The target is ferrous iron transport protein A from Saprospirales.

Target sequence: MRLNNYSMHLLQLKKNESARIVDYLDKELASRLLTLGLLPETKLTYIRKAPFGGAHYIKFNGHAIALRENEALSIIIEKI

Starting binder sequence: DPLGDLSPEQVEELFLLALFDSSPEMRRRANRRLDAQFADKPGGVDLIRRELEEAVRRGESPDEVADKIRELMRRYLQ

Structure prediction before any mutation:
Amino acid sequence: MRLNNYSMHLLQLKKNESARIVDYLDKELASRLLTLGLLPETKLTYIRKAPFGGAHYIKFNGHAIALRENEALSIIIEKI
Amino acid sequence: DPLGDLSPEQVEELFLLALFDSSPEMRRRANRRLDAQFADKPGGVDLIRRELEEAVRRGESPDEVADKIRELMRRYLQ
């Protein structure tokens, strides 16, 4: 079976698509994201974009968080 | 006061940010803005906040919480 190891930015996900975190673009933002529980290999689902203010809502590990755009842009994923 | 009237959609988003924003400071700012918006209805925002916090503890998603916010706004802020 061929595995698709195709990495992409979190914000390329569409609503209700799921992905696995594989890396981060910004080391300092990565430290904060790790504190929030957004670890490598974490499975997440993209939920919605705010109608104003630029927040991006994701669900992971049974709970949800709104990320700022720069935080969301720093997360590298593989679509599941 | 530059607050003016917020649309229902803006109020809904403030409730969502108060619950889900990654920044504790931004969550506090959202809550203060909600308190200011509804200062003439003390207690209404607090009741909504309490029910939403329970929904989040139960694991409800932002979409489910948003639906609940709209219902609670009709109930307590009309």

All structures and outcomes here are computed predictions, and none has been tested experimentally.

## Mutant 1: positions 10 and 13

Glutamate in place of Gln10 and aspartate in place of Glu13, both in the binder's first helix, are together predicted to be damaging. In the starting design, which is the initial baseline, Gln10 rests against the target's Phe52. Glu13 forms a salt bridge with target Arg48, packs against Ala50, Phe52 and Tyr57, and hydrogen-bonds to Tyr57. The mutant cannot be placed reliably on the target, and the two mutations' effects cannot be separated here.

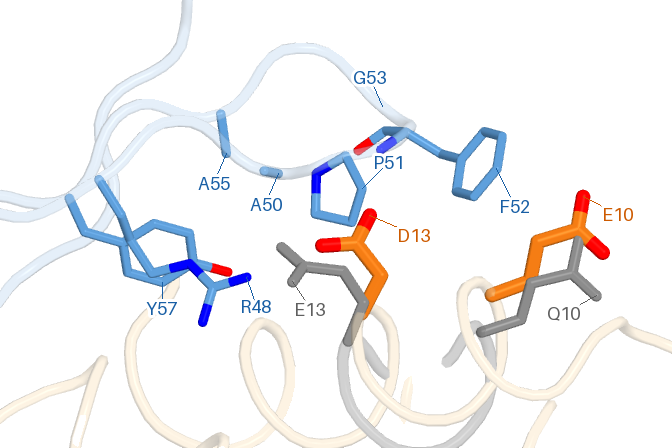
Gln10Glu and Glu13Asp near target Arg48, Phe52 and Tyr57, with old side chains gray, new ones orange and target residues blue. Each close-up shows one of several predicted models, with close polar atoms joined by dashes; the text goes by what most predictions agree on, which may be fewer bonds.

## Mutant 2: position 20

Isoleucine in place of Phe20, in the first helix, is predicted to destabilize the complex. The phenylalanine lies against target Tyr57, Ala64 and Ile65, and its backbone hydrogen-bonds to that of Ala66. Isoleucine keeps all this and also touches Ala66, while binder Gly59 gains a backbone hydrogen bond to target Lys59. The contacts do not explain the loss, though a flat ring may fit this surface better than a branched chain.

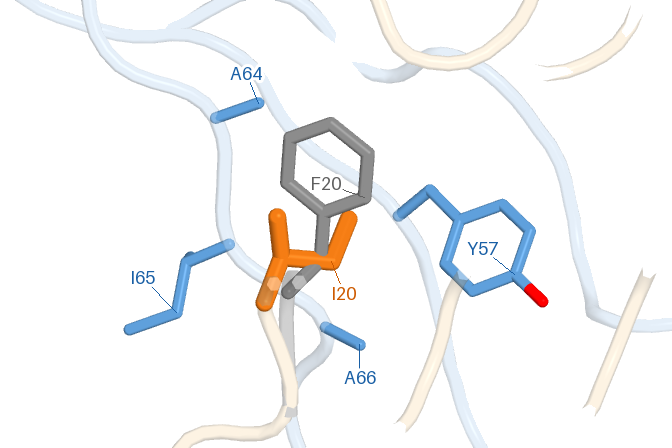
Phe20Ile beside target Tyr57, Ala64, Ile65 and Ala66.

## Mutant 3: position 13

On its own, aspartate in place of Glu13 is predicted to be severely damaging. No dependable binding mode emerges. Aspartate has the same charge but is a methylene shorter, so it plausibly cannot reach target Arg48 and Tyr57 as glutamate does. This mutation could be enough to account for mutant 1.

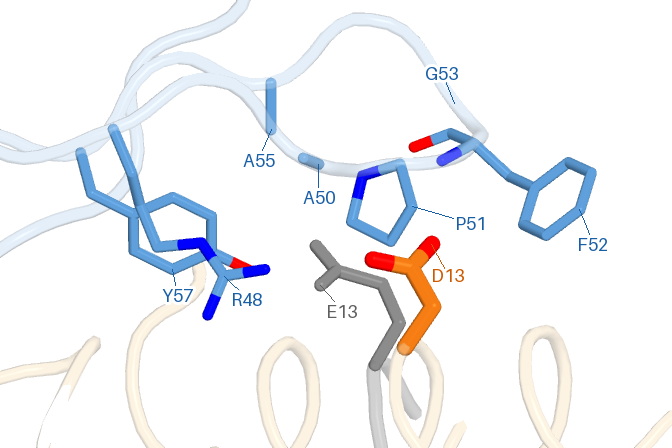
Glu13Asp with target Arg48, Ala50, Phe52 and Tyr57.

## Mutant 4: position 61

Aspartate in place of Ser61, in the loop before the binder's fourth helix, is predicted to stabilize the complex. Serine makes no consistent contact with the target, whereas aspartate grazes target Ile47 and Lys59. No salt bridge appears, but a negative charge near the lysine may help, and aspartate is good at capping the start of a helix. Asp61 joins the baseline.

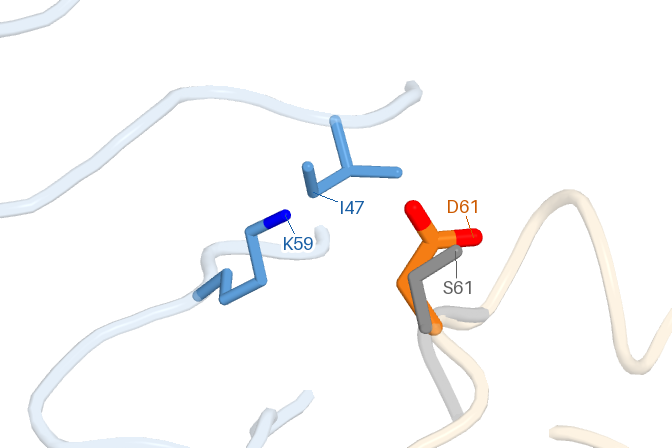
Ser61Asp near target Ile47 and Lys59.

## Mutant 5: position 20

With Asp61 now present, isoleucine in place of Phe20 is predicted to be highly damaging. The baseline's ring sits on target Tyr57, Ala64 and Ile65, but the mutant has no trustworthy placement. Isoleucine has fared poorly in both backgrounds, which suggests that hydrophobicity alone is not enough here.

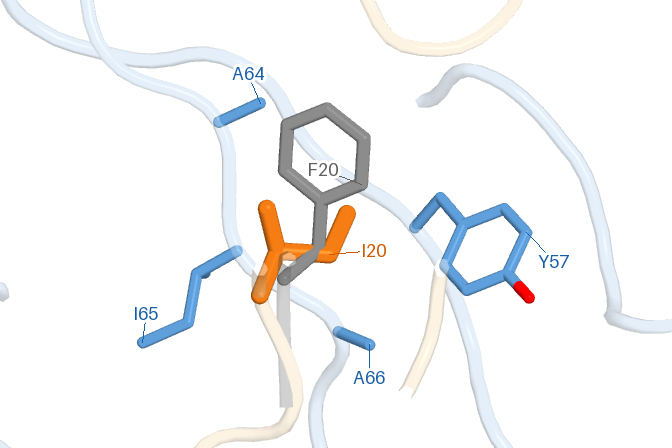
Phe20Ile and the target's Tyr57 and Ala64 to Ala66.

## Mutant 6: positions 17 and 63

This mutant has arginine in place of Leu17, in the first helix, and leucine in place of Asp63, in the fourth, and is predicted to destabilize the complex. Leu17 only brushes target Ala55, Tyr57 and Ala66. Arginine packs against Ala55 and hydrogen-bonds to the Phe52 backbone, but brings its positive charge close to target Arg68. Leu63 still contacts target Ile47 but gives up the aspartate's salt bridges to Lys15 and Arg48. Either the repulsion or the lost pairing could be responsible.

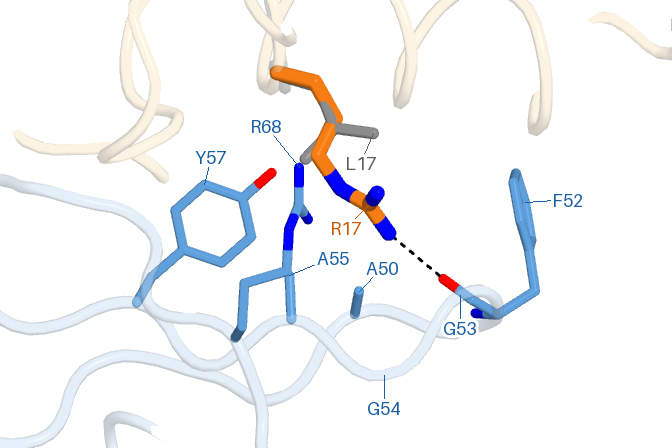
Leu17Arg among target Phe52, Ala55, Tyr57 and Arg68.

## Mutant 7: position 12

Isoleucine in place of Glu12, in the first helix, is predicted to be damaging. The glutamate makes only glancing contact with target Arg48, and isoleucine has no persistent partner. Even a loosely placed acid may be useful near that arginine. The baseline is unchanged.

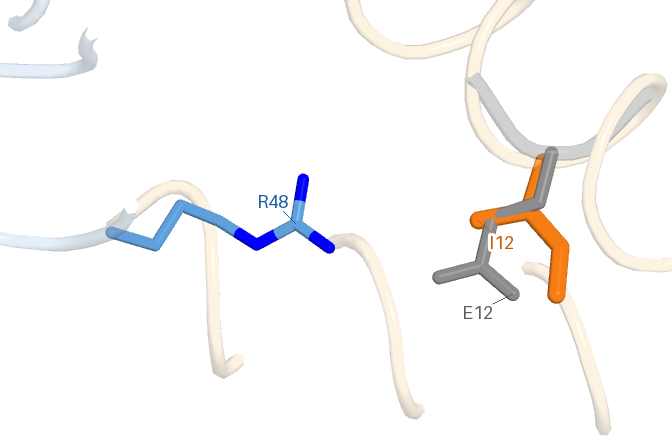
Glu12Ile near target Arg48.

## Mutant 8: positions 13 and 21

Glutamine in place of Glu13, combined with serine in place of Asp21 in the loop after the first helix, is predicted to destabilize the complex greatly. Its position on the target becomes uncertain. Both mutations remove a negative charge that formed a salt bridge, Glu13 with target Arg48 and Asp21 with target Arg68. Neither can be blamed alone.

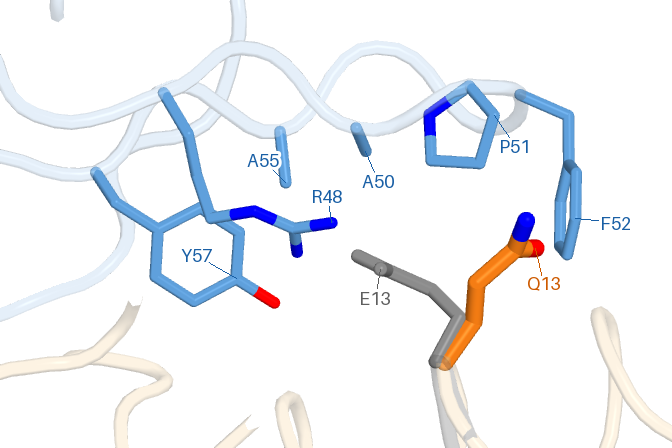
Glu13Gln overlaid on the baseline, with target Arg48, Phe52 and Tyr57.

## Mutant 9: positions 10 and 13

On the Asp61 baseline, glutamate in place of Gln10 with aspartate in place of Glu13 is predicted to be damaging. This time the contacts can be read. Glu10 lies against target Phe52 as glutamine does. Asp13 packs only against target Pro51, without the salt bridge to Arg48, the hydrogen bond to Tyr57 or the glutamate's other packing. Position 13 is therefore the likelier cause.

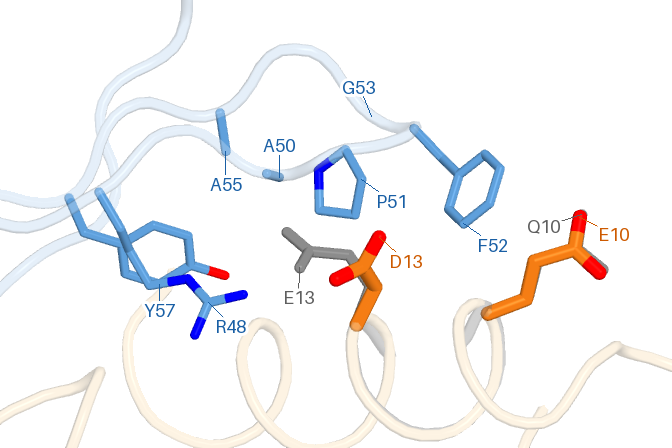
Gln10Glu and Glu13Asp beside target Arg48, Pro51, Phe52 and Tyr57.

## Mutant 10: position 21

Glycine in place of Asp21 is predicted to be advantageous. The salt bridge to target Arg68 disappears, and glycine just grazes target Ala66. Binder Ser22 gains a hydrogen bond to the Ala66 backbone while losing one to target Arg32 and its packing against Leu36. Met26, in the binder's second helix, now contacts Arg68. Glycine's backbone freedom may let the loop settle in a way that outweighs the lost charge pair. Gly21 is carried forward.

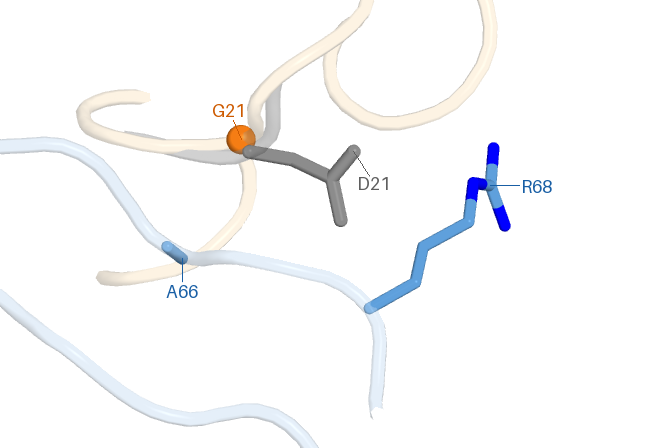
Asp21Gly near target Ala66 and Arg68.

## Mutant 11: positions 9 and 12

Lysine in place of Glu9 and tyrosine in place of Glu12, both in the first helix, are predicted to destabilize the complex severely. In the current baseline, Glu9 packs against target Pro51 and Glu12 forms a salt bridge with target Arg48. The mutant finds no well-defined placement. Removing acids and adding a positive charge near Arg48 is probably unfavorable, though each mutation's share is unknown.

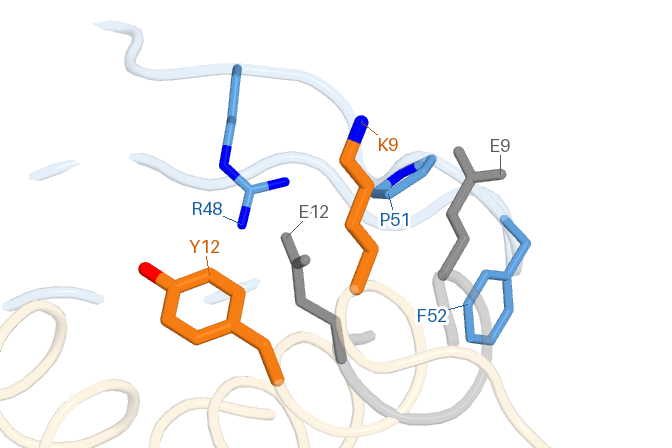
Glu9Lys and Glu12Tyr with target Arg48, Pro51 and Phe52.

## Mutant 12: position 13

With phenylalanine in place of Glu13, the predicted effect is very damaging. In this baseline Glu13 no longer pairs with target Arg48, but still packs against Ala50, Phe52 and Tyr57 and hydrogen-bonds to Tyr57. The mutant cannot be docked with confidence. A phenyl ring cannot make that hydrogen bond and may be too bulky for the space.

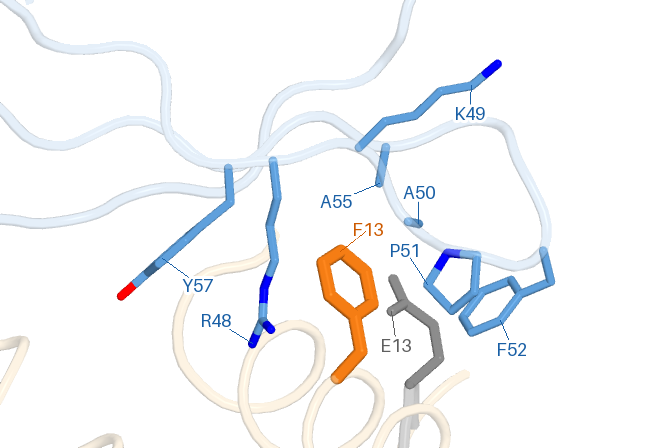
Glu13Phe among target Arg48, Ala50, Phe52 and Tyr57.

## Mutant 13: positions 9 and 16

Methionine in place of Glu9 together with histidine in place of Leu16, also in the first helix, is predicted to be strongly damaging. The modelled arrangement is too uncertain to show what replaces the packing of Glu9 against target Pro51 and of Leu16 against target Tyr57. Polar histidine may cover the tyrosine less well than leucine, but the change at position 9 could matter too.

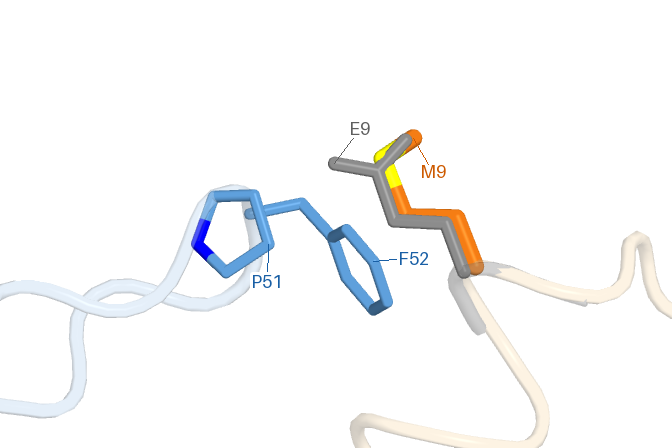
Glu9Met overlaid on the baseline, beside target Pro51 and Phe52.

## Mutant 14: positions 13 and 63

Valine in place of Glu13 and tryptophan in place of Asp63 are predicted to destabilize the complex by a wide margin. No credible bound arrangement results. Valine cannot supply the hydrogen bond to target Tyr57, and tryptophan cannot keep the salt bridge to target Lys15. Either loss might contribute.

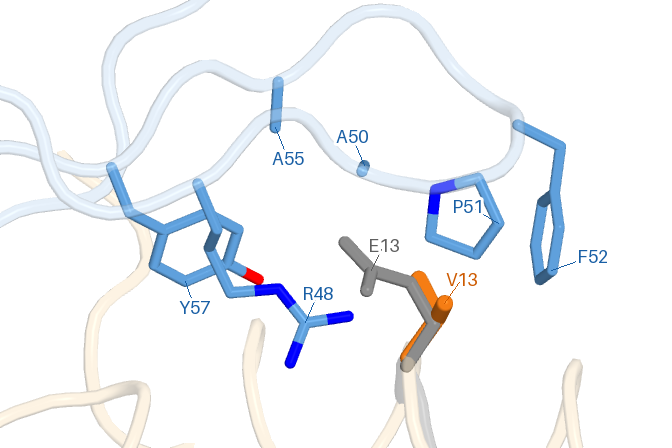
Glu13Val overlaid on the baseline, with target Ala50, Phe52 and Tyr57.

## Mutant 15: position 20

Glutamine in place of Phe20 is predicted to be highly damaging. It keeps the packing against target Tyr57, Ala64 and Ile65 and the backbone hydrogen bond with Ala66, but the fourth helix changes its contacts. Binder Pro62 leaves target Ile47 and Tyr57 for Lys59 and His63, and binder Asp63 loses its salt bridge to Lys15. Taken with the isoleucine mutants, this suggests that the site needs the ring's broad nonpolar face.

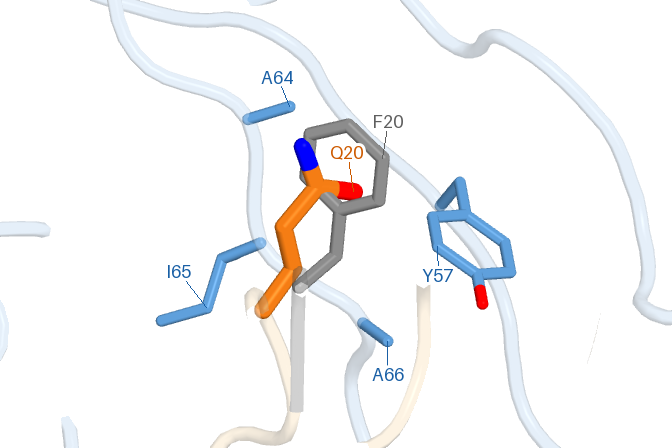
Phe20Gln against target Tyr57, Ala64, Ile65 and Ala66.

## Mutant 16: positions 10 and 26

Glutamate in place of Gln10, paired with glutamate in place of Met26, is predicted to stabilize the complex. Glu10 keeps the contact with target Phe52. Met26 packs against target Arg68, whereas Glu26 only skims it and Ala66. Binder Ser22 loses a hydrogen bond to the Ala66 backbone but gains one from its own backbone to target Arg32, and binder Asp63 regains contact with target Ile47. Added negative charge may suit this arginine-rich surface, although neither mutation can be credited alone. Both enter the baseline.

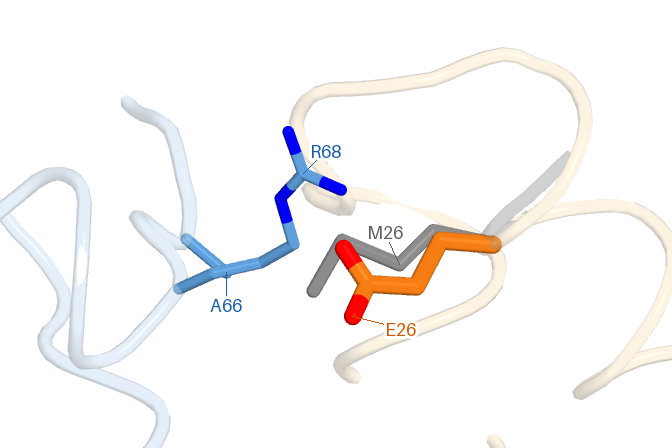
Met26Glu near target Ala66 and Arg68.

## Mutant 17: position 13

In this more acidic background, aspartate in place of Glu13 is predicted to be damaging. It packs against target Ala50 and Pro51 and hydrogen-bonds to the Phe52 backbone, but loses Tyr57. Binder Leu16 and Ser22 pick up packing against target Arg48 and Leu36, respectively. However, Ser22 loses its hydrogen bonds to Arg32, Ala66 and Glu71, and binder Arg70 comes close to the like-charged Arg48. The shorter side chain seems to shift the whole binder.

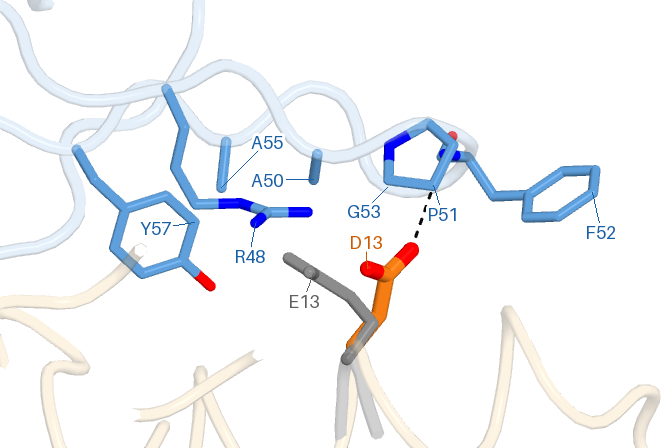
Glu13Asp beside target Ala50, Pro51, Phe52 and Tyr57.

## Mutant 18: position 16

Glutamine in place of Leu16 is predicted to destabilize the complex. It still lies against target Tyr57, yet binder Glu12 loses its salt bridge to target Arg48, Ser22 its backbone hydrogen bond to Arg32, and Asp63 its contact with Ile47. A nonpolar side chain probably seats the helix more firmly on the tyrosine.

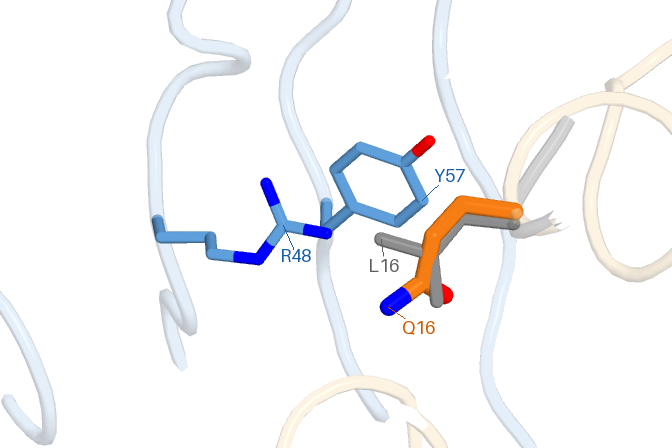
Leu16Gln with target Arg48 and Tyr57.

## Mutant 19: position 13

Tryptophan in place of Glu13 is predicted to be severely damaging. It contacts only target Phe52, giving up the packing against Ala50 and Tyr57 and the hydrogen bond to Tyr57. Binder Ser22 also loses its backbone hydrogen bond to target Arg32. Like phenylalanine, tryptophan appears unable to fit where glutamate does.

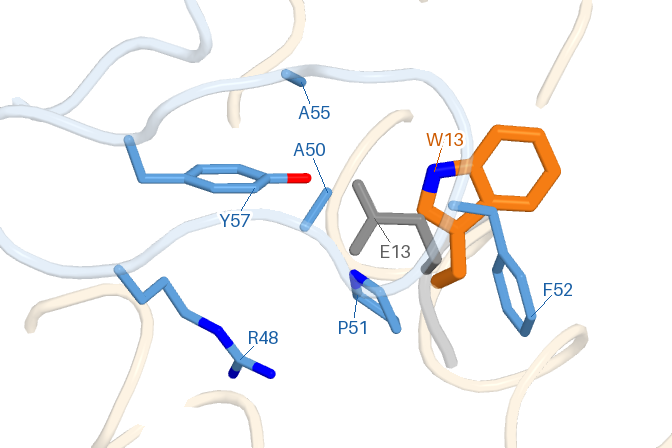
Glu13Trp among target Ala50, Phe52 and Tyr57.

## Final design and target preferences

The best design is mutant 16, which differs from the start by Glu10, Gly21, Glu26 and Asp61. It is predicted to form a much more stable complex than the starting design, and its interface is modelled with confidence.

Final binder sequence: DPLGDLSPEEVEELFLLALFGSSPEERRRANRRLDAQFADKPGGVDLIRRELEEAVRRGEDPDEVADKIRELMRRYLQ

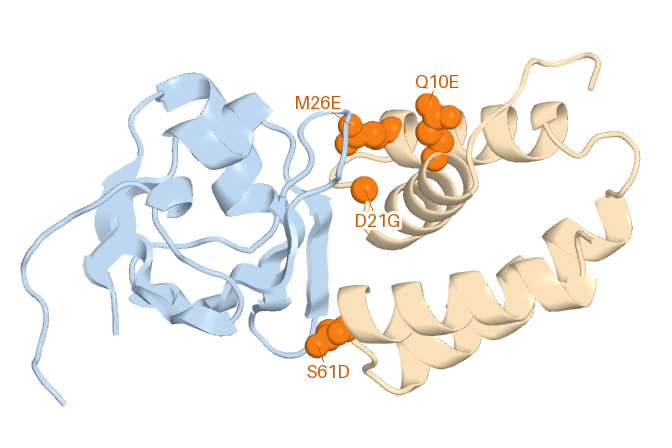
The final complex, with the target pale blue, the binder pale orange and side chains that differ from the start as orange spheres.

The predictions favor a binder that surrounds target Tyr57. Binder position 13 needs glutamate, whose reach lets it pack against Ala50 and Phe52 while hydrogen-bonding to the tyrosine. Position 16 favors nonpolar leucine, and position 20 a phenylalanine ring over Tyr57, Ala64 and Ile65. Binder Pro62, which was never mutated, covers Tyr57 as well, along with Ile47, Arg48 and Ala64.

In the loop, the backbones of binder Phe20 and Ser22 hydrogen-bond to target Ala66, and Ser22 also bonds to Arg32 and Glu71. Glycine is preferred between them, even at the cost of a salt bridge.

Around this core, the predictions favor acids facing the target's basic residues: Glu12 toward Arg48, Asp63 toward Lys15 and Arg48, and Asp61 near Lys59. Glu10 and Glu26 are supported only as a pair. The changes to avoid are shorter or aromatic side chains at position 13, polar ones at 16 and loss of the ring at 20. Removing the acid at 12 is also disfavored, as are, on evidence from double mutants only, removing the acid at 63 and adding positive charge near target Arg48 or Arg68.